# Reading a nanobody interface with FlgM

The target is the flagellin biosynthesis protein FlgM from Escherichia coli.

Target sequence: MAYHSPDVTLHYPYLRRMSWAQITAAAEDAEIHHDYARALILWQHAYHAATLTLNKNLAVAKIDFCIKL

Starting nanobody, numbered sequentially along the chain: QVQLVESGGGLVQAGGSLRLSCAASGFTGNYIAMYWYRQAPGKEREWVAAILGLVPLTRYADSVKGRFTISRDNAKNTVYLQMNSLKPEDTAVYYCNVLLQPSPDNTGRYWGQGTQVTVSA

All structures and effects here are computed, with each mutation judged by comparing predicted interfaces rather than by experiment.

## CDR2 and the target's helices

Problem: In the starting baseline, binder Val55 rests against FlgM Gln44, Tyr47 and His48, and its backbone hydrogen-bonds to Gln44. What does V55Y do?

Solution: Expected affinity is essentially unchanged, so the baseline stays. Tyrosine contacts FlgM Gln44, His45 and His48 and hydrogen-bonds to His45, but binder Leu54 loses its backbone bond to His48. The gains and losses may cancel.

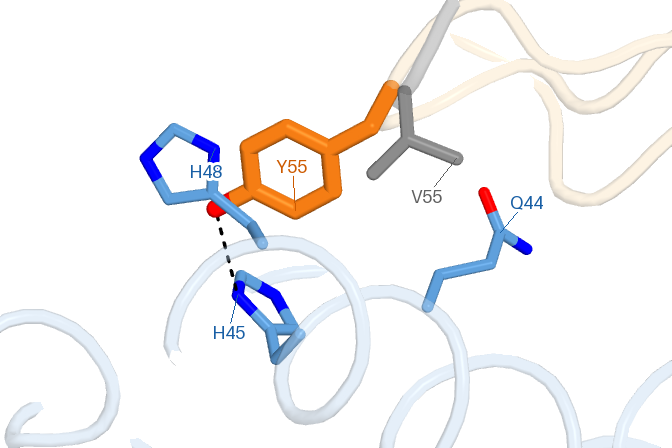
V55Y beside FlgM Gln44, His45 and His48, with the old binder overlaid on the new pose and the old side chain gray, the new one orange and target residues blue. Here and below, any dashes link polar atoms that lie close in one sampled model; the discussion ignores those that don't recur across predictions.

Problem: Binder Leu52 lies against FlgM Leu40, Gln44, Ile63 and Ile67. Binder Arg59 forms a salt bridge with the target's Asp64 and touches Ile67, while binder Leu99 meets its Ala37. How does L52Y+R59Y+L99W fare?

Solution: This mutant is expected to reduce affinity greatly and is discarded. No reliable binding arrangement emerges. The aromatic rings may crowd the interface, though no single one can be blamed.

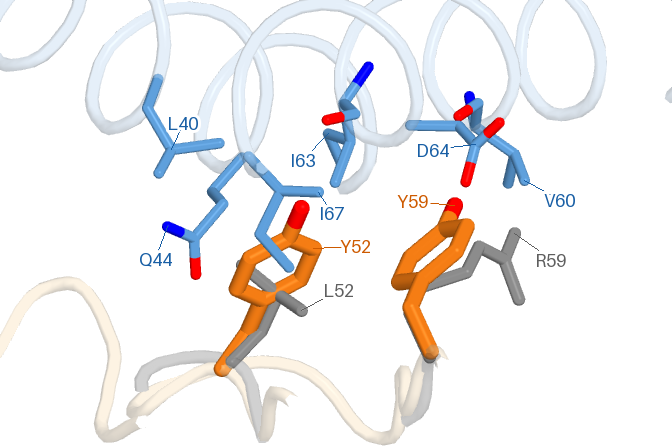
L52Y and R59Y, overlaid on the earlier pose, near FlgM Leu40, Gln44, Ile63, Asp64 and Ile67.

Problem: Binder Leu54 touches FlgM Gln44 and makes backbone hydrogen bonds to Gln44 and His48. Binder Leu57 grazes the target's Val60 and Ile63, and binder Ser103 has no lasting contact. What follows from L54G+L57G+S103P?

Solution: Lower affinity is predicted, and the baseline holds. Gly54 keeps the backbone bonds, but the nanobody shifts and its Tyr35 and Val55 lose hydrogen bonds to FlgM Ile67 and Gln44, respectively. Flexible glycines may leave CDR2 less well braced.

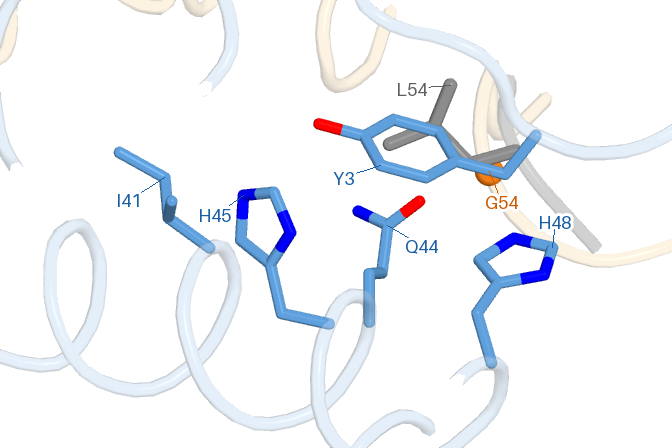
L54G with FlgM Tyr3, Ile41, Gln44, His45 and His48.

Problem: V55G removes the binder side chain that meets FlgM Gln44, Tyr47 and His48. What is the effect?

Solution: Predicted affinity hardly moves, and valine is retained. Glycine only brushes FlgM His48, and binder Tyr35 loses its bond to the target's Ile67. However, binder Gly53 gains a backbone bond to Gln44 and binder Leu54 leans on His48, so the neighbours may compensate.

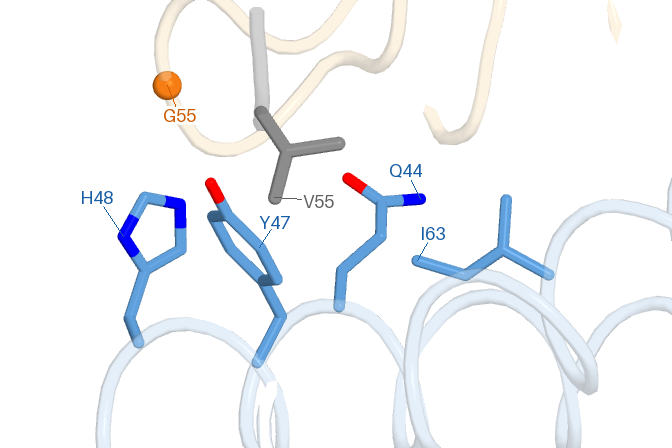
V55G with FlgM Gln44, Tyr47, His48 and Ile63.

Problem: Binder Arg59 pairs with FlgM Asp64 and touches Ile67. What happens with R59W?

Solution: The mutation is expected to leave affinity about level and is not adopted. Tryptophan covers FlgM Val60, Ile63, Asp64 and Ile67 and hydrogen-bonds to Asp64. Broader packing plus a polar bond can apparently stand in for the salt bridge.

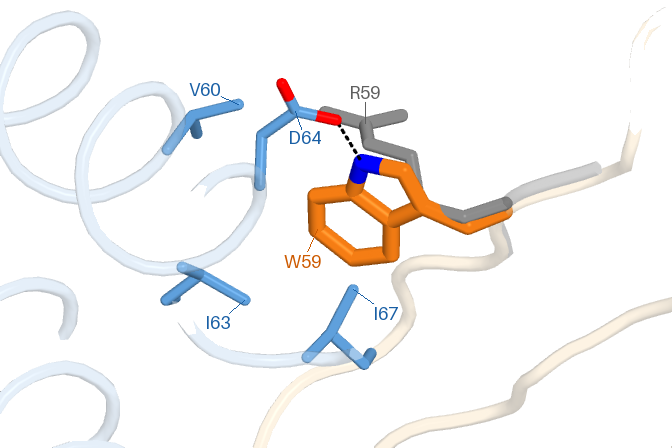
R59W with FlgM Val60, Ile63, Asp64 and Ile67.

## CDR1 and the neighbouring loops

Problem: Binder Ile32 sits against FlgM Ala37, Leu40 and Ile41, with a backbone bond to Gln44. Binder Ala33 and Pro56 skim the target's Leu40 and Tyr47, respectively. What does I32L+A33S+P56T bring?

Solution: A large loss of affinity is expected, so the mutant is dropped. Leu32 and Thr56 have no stable contact, and Ser33 only grazes FlgM Gln44. The pose moves, and binder Tyr35, Ala50 and Leu52 lose interactions with the target's Ile67. Isoleucine's branching may matter, but the other mutations could also be responsible.

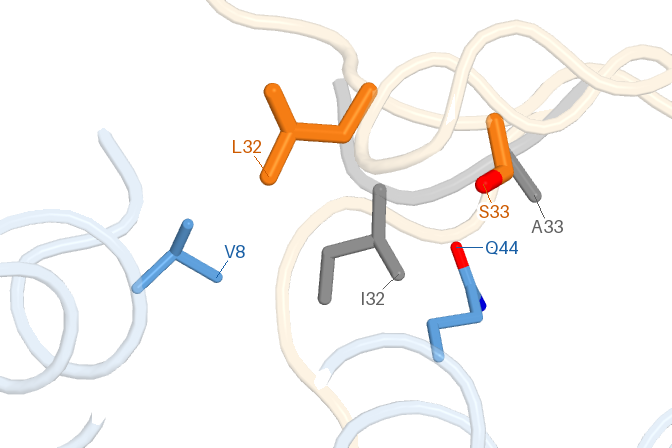
I32L and A33S near FlgM Val8 and Gln44, with the old binder overlaid on the new pose.

Problem: Binder Leu57 lightly touches FlgM Val60 and Ile63, binder Arg59 pairs with its Asp64, and binder Asn106 makes no regular contact. How does L57E+R59L+N106H compare?

Solution: Affinity is predicted to fall sharply, and the baseline stands. The complex cannot be modelled with confidence. Unlike tryptophan, Leu59 has no side-chain hydrogen bond to offer FlgM Asp64, and Glu57 brings a negative charge near a greasy, acidic patch. Either could contribute.

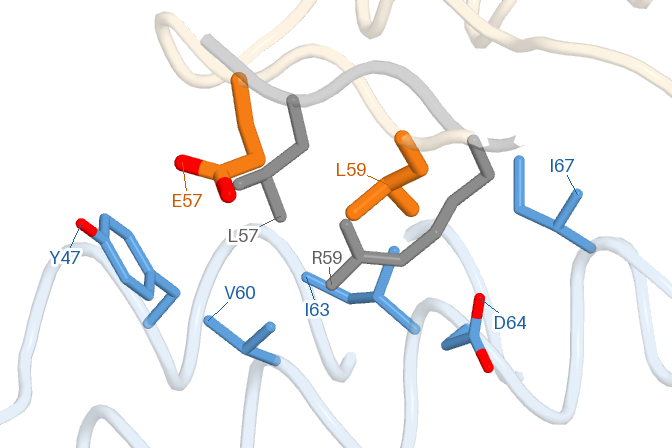
R59L and L57E with FlgM Tyr47, Val60, Ile63, Asp64 and Ile67.

Problem: Binder Tyr35 touches FlgM Ile67 and hydrogen-bonds to its backbone. Binder Leu52 spans the target's Leu40, Gln44, Ile63 and Ile67, while binder Ser103 is unengaged. What comes of Y35N+L52Q+S103F?

Solution: The combination is expected to reduce affinity severely and is set aside. It yields no dependable pose. Asparagine probably lacks tyrosine's reach, and glutamine puts a polar amide against a largely nonpolar surface, though their effects are not separated.

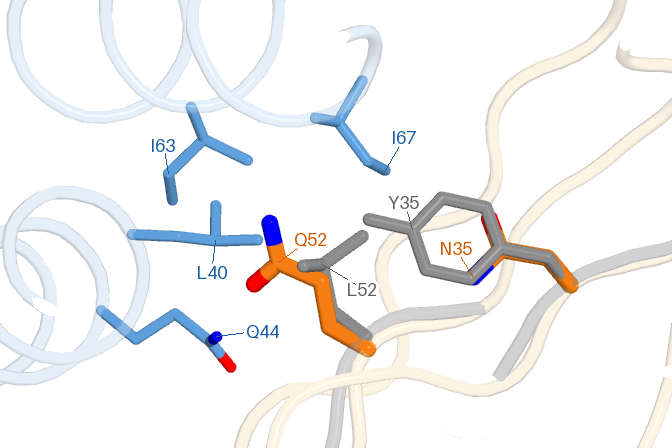
L52Q and Y35N, overlaid on the earlier pose, near FlgM Leu40, Gln44, Ile63 and Ile67.

Problem: Binder Leu52 occupies that same patch, binder Leu54 bonds through its backbone to FlgM Gln44 and His48, and binder Pro104 has no steady partner. What about L52D+L54F+P104L?

Solution: Predicted affinity drops steeply, leaving the baseline in place. The nanobody finds no convincing position. Burying aspartate against leucine and isoleucine would be costly, which makes L52D a plausible but unproven cause.

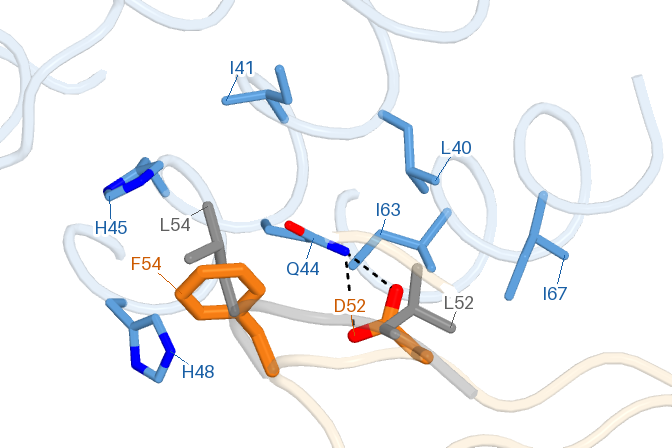
L52D and L54F with FlgM Leu40, Ile41, Gln44, His45, His48, Ile63 and Ile67.

Problem: Binder Ile32 contacts FlgM Ala37, Leu40 and Ile41, binder Val55 contacts its Gln44, Tyr47 and His48, and binder Asn106 is free. What does I32M+V55S+N106Q do?

Solution: It is expected to reduce affinity and is not kept. In a shifted pose, Met32 retains its backbone bond to FlgM Gln44 but packs only against Ile41, and Ser55 meets only Tyr47. Thinner packing at these positions may explain the decline.

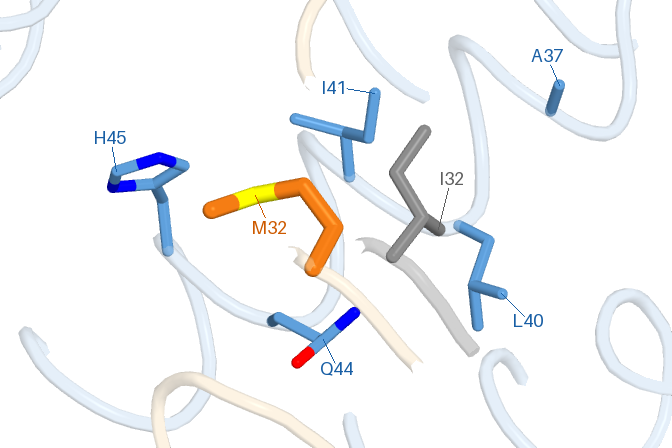
I32M with FlgM Ala37, Leu40, Ile41, Gln44 and His45.

Problem: Binder Ala33 just reaches FlgM Leu40. What is the result of A33V?

Solution: This mutation is expected to enhance affinity, and the mutant becomes the baseline. Valine contacts FlgM Ile67, and binder Gly53 gains a backbone bond to the target's Gln44, although binder Arg59 leaves Ile67. The added methyl groups probably fill spare room beside a hydrophobic side chain.

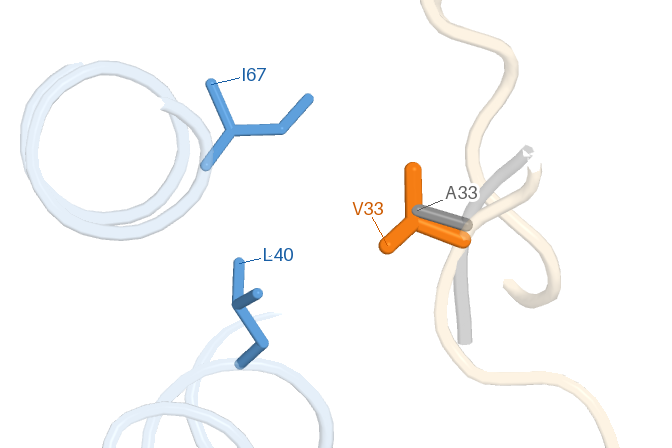
A33V with FlgM Leu40 and Ile67.

## The contacts around FlgM Gln44

Problem: In this baseline, binder Val55 touches FlgM Gln44 and Tyr47, with a backbone bond to Gln44. Binder Pro102 grazes the target's Asp7, and binder Gly29 has no stable contact. How does G29F+V55I+P102V fare?

Solution: Weaker binding is predicted, so only A33V is carried forward. Ile55 adds contact with FlgM His48 and Val102 makes a backbone bond with its Tyr3, but the pose shifts. Binder Ile32 loses the target's Leu40 and Gln44, and binder Leu52 loses Ile67. Peripheral gains seem not to repay central losses.

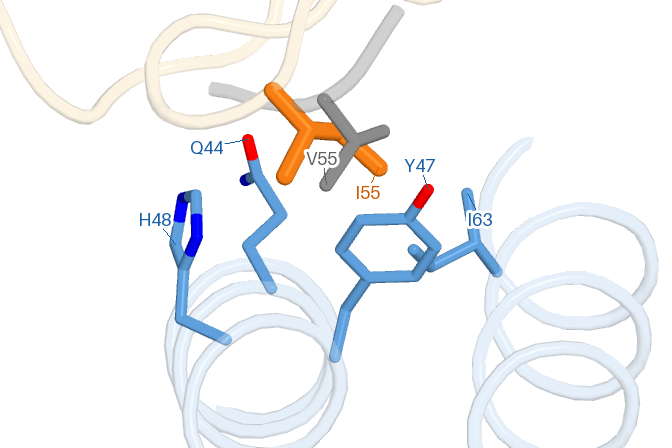
V55I with FlgM Gln44, Tyr47, His48 and Ile63.

Problem: V55W places tryptophan where the binder's valine meets FlgM Gln44 and Tyr47. What is the outcome?

Solution: Affinity is expected to decline, and valine stays. Tryptophan contacts FlgM Gln44 and His48, but binder Leu54 loses its bond to His48, binder Leu57 moves from the target's Val60 to Tyr47, and binder Arg59 loses packing against Asp64. Tyrosine was tolerated on the earlier baseline, so this larger ring may disturb the loop more.

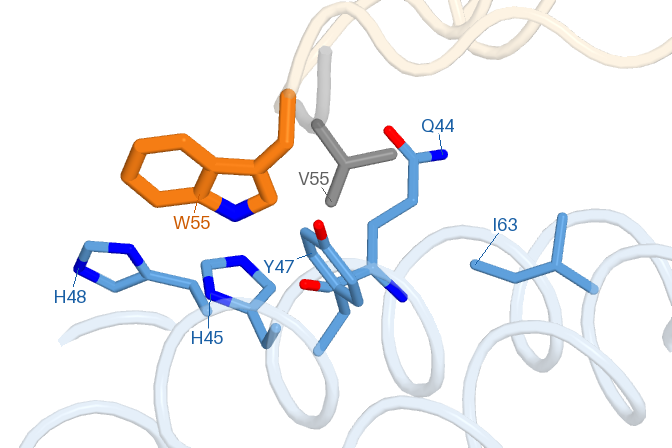
V55W with FlgM Gln44, His45, Tyr47, His48 and Ile63.

Problem: Binder Leu54 lies against FlgM Gln44 and His45, binder Val55 against its Gln44 and Tyr47, and binder Gln101 against its Ile41. What follows from L54N+V55T+Q101D?

Solution: The mutant is expected to reduce affinity and is passed over. The backbone bonds at positions 54 and 55 survive, but Asn54 gives up FlgM His45 and Asp101 scarcely reaches Ile41. Lost packing and the cost of shielding polar groups from water may both contribute.

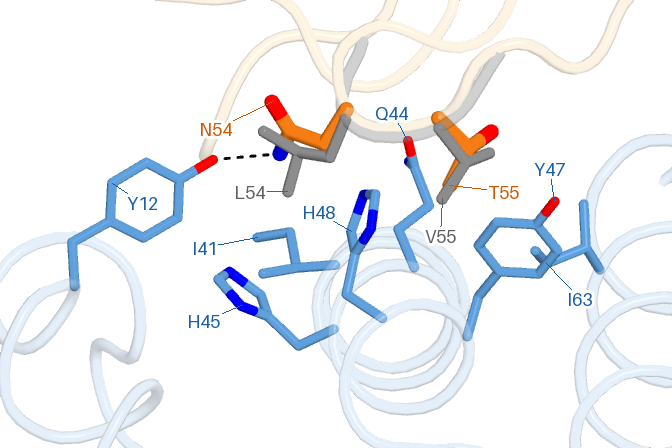
L54N and V55T with FlgM Tyr12, Ile41, Gln44, His45, Tyr47, His48 and Ile63.

## CDR3 and the surrounding surface

Problem: Binder Leu99 rests on FlgM Ala37. What does L99M change?

Solution: No appreciable difference in affinity is predicted, and leucine remains. Methionine touches FlgM Leu40 as well as Ala37. Similar in size and also nonpolar, it appears to do the same job.

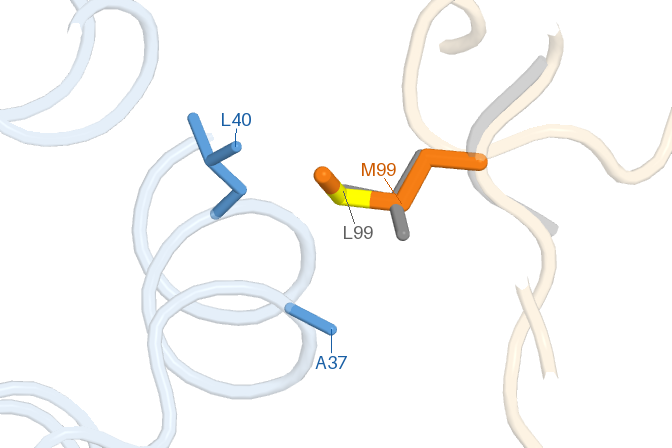
L99M with FlgM Ala37 and Leu40.

Problem: Binder Tyr31 has no persistent contact, binder Gly53 makes a backbone bond to FlgM Gln44, and binder Pro102 skims the target's Asp7. How does Y31P+G53A+P102I compare?

Solution: Together these mutations are expected to enhance affinity, and they join A33V in the baseline. Ala53 keeps the bond, Pro31 grazes FlgM Tyr12, and Ile102 has no stable partner. The main gains are indirect: binder Asn30 and Leu54 now touch Tyr12, and binder Gln101 hydrogen-bonds to it. Altered loop shapes may be responsible, but no one mutation can take the credit.

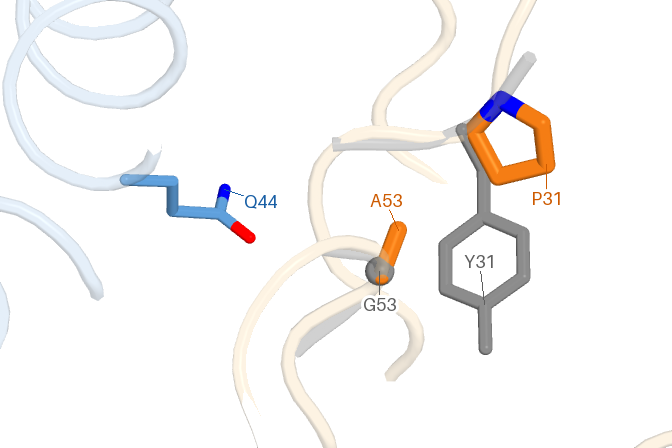
G53A and Y31P with FlgM Gln44.

Problem: Binder Pro31 brushes FlgM Tyr12, binder Arg59 touches Ile67 and forms a salt bridge with Asp64 on the target, and binder Leu99 meets its Ala37. What does P31D+R59K+L99R do?

Solution: Much lower affinity is expected, and the mutant is rejected. No trustworthy pose is found. Lysine preserves the charge at 59, whereas Arg99 brings charge to a nonpolar spot and Asp31 removes proline's rigidity. The individual costs are unknown.

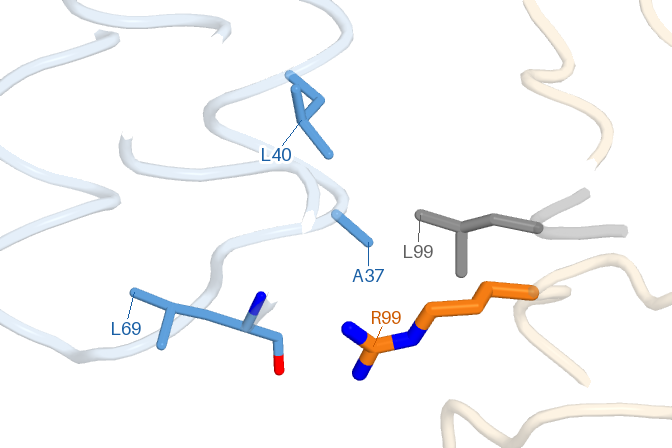
L99R, overlaid on the earlier pose, near FlgM Ala37, Leu40 and Leu69.

Problem: Binder Leu99 still contacts FlgM Ala37. What is the effect of L99Y?

Solution: Tyrosine is expected to reduce affinity, so the baseline is unchanged. Like methionine, it reaches FlgM Ala37 and Leu40, but binder Asp105 loses a backbone bond to the target's His4. A rigid ring may displace CDR3 where a flexible chain can adapt.

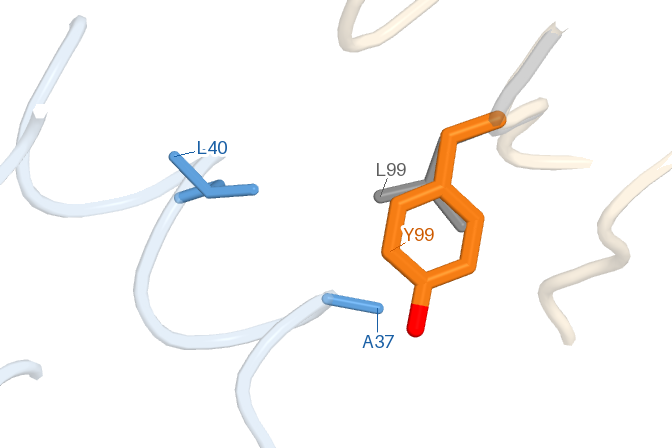
L99Y with FlgM Ala37 and Leu40.

Problem: Binder Val55 now lies against FlgM Gln44, Tyr47 and His48. What happens with V55N?

Solution: A large reduction in affinity is predicted, and valine is kept. Asparagine touches FlgM Tyr47 and hydrogen-bonds to the backbone of Gln44. Meanwhile binder Leu54 loses its bond to the target's His48, binder Pro56 leaves Tyr47, and binder Asn30 leaves Tyr12. Glycine and tyrosine were tolerated on the starting design, so lost valine packing is an unlikely full explanation; the amide may pull the loop into a poorer arrangement.

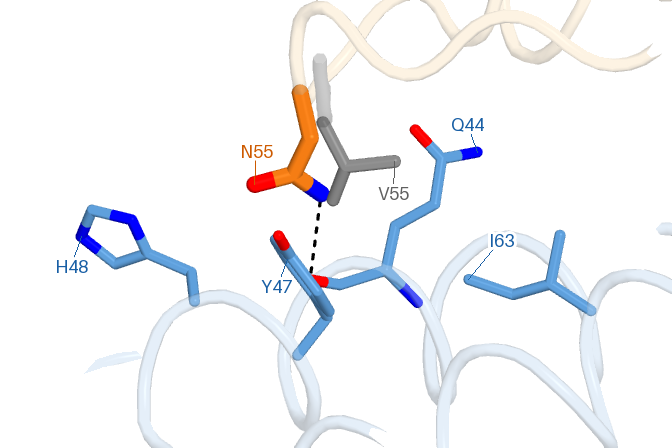
V55N with FlgM Gln44, Tyr47, His48 and Ile63.

## What FlgM wants from a binder

The best design is Y31P+A33V+G53A+P102I. It is expected to enhance affinity greatly over the start, and its interface is predicted with confidence.

Its sequence: QVQLVESGGGLVQAGGSLRLSCAASGFTGNPIVMYWYRQAPGKEREWVAAILALVPLTRYADSVKGRFTISRDNAKNTVYLQMNSLKPEDTAVYYCNVLLQISPDNTGRYWGQGTQVTVSA

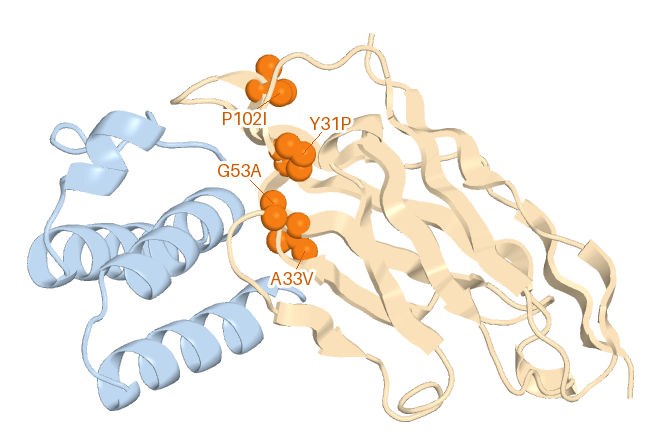
The whole final complex, with FlgM pale blue, the nanobody pale orange and side chains that differ from the start as orange spheres.

The predictions favor a binder that presents backbone hydrogen bonds to FlgM Gln44, here from positions 32, 53 and 54, and to His48 from position 54. Around these they favor nonpolar packing: binder Ile32 against the target's Leu40 and Ile41, Leu52 against its Gln44 and Ile63, and Val55 against its Tyr47 and His48. Valine is preferred to alanine at binder position 33, the only gain traced to a single mutation.

At the edges, the favored design has binder Tyr35 bonded to the backbone of FlgM Ile67, and binder Asn30, Leu54 and Gln101 gathered around the target's Tyr12. Position 59 suits a side chain that can both pack and bond to FlgM Asp64, whether arginine or tryptophan. Position 99 suits leucine or methionine against the target's Ala37.

The predictions argue against asparagine or tryptophan at binder position 55 and tyrosine at 99. Every mutant that replaced Ile32, Tyr35, Leu52 or Leu54 also scored worse, though always with other mutations present. Overall, they favor keeping the central packing and backbone bonds intact over adding contacts that unsettle them.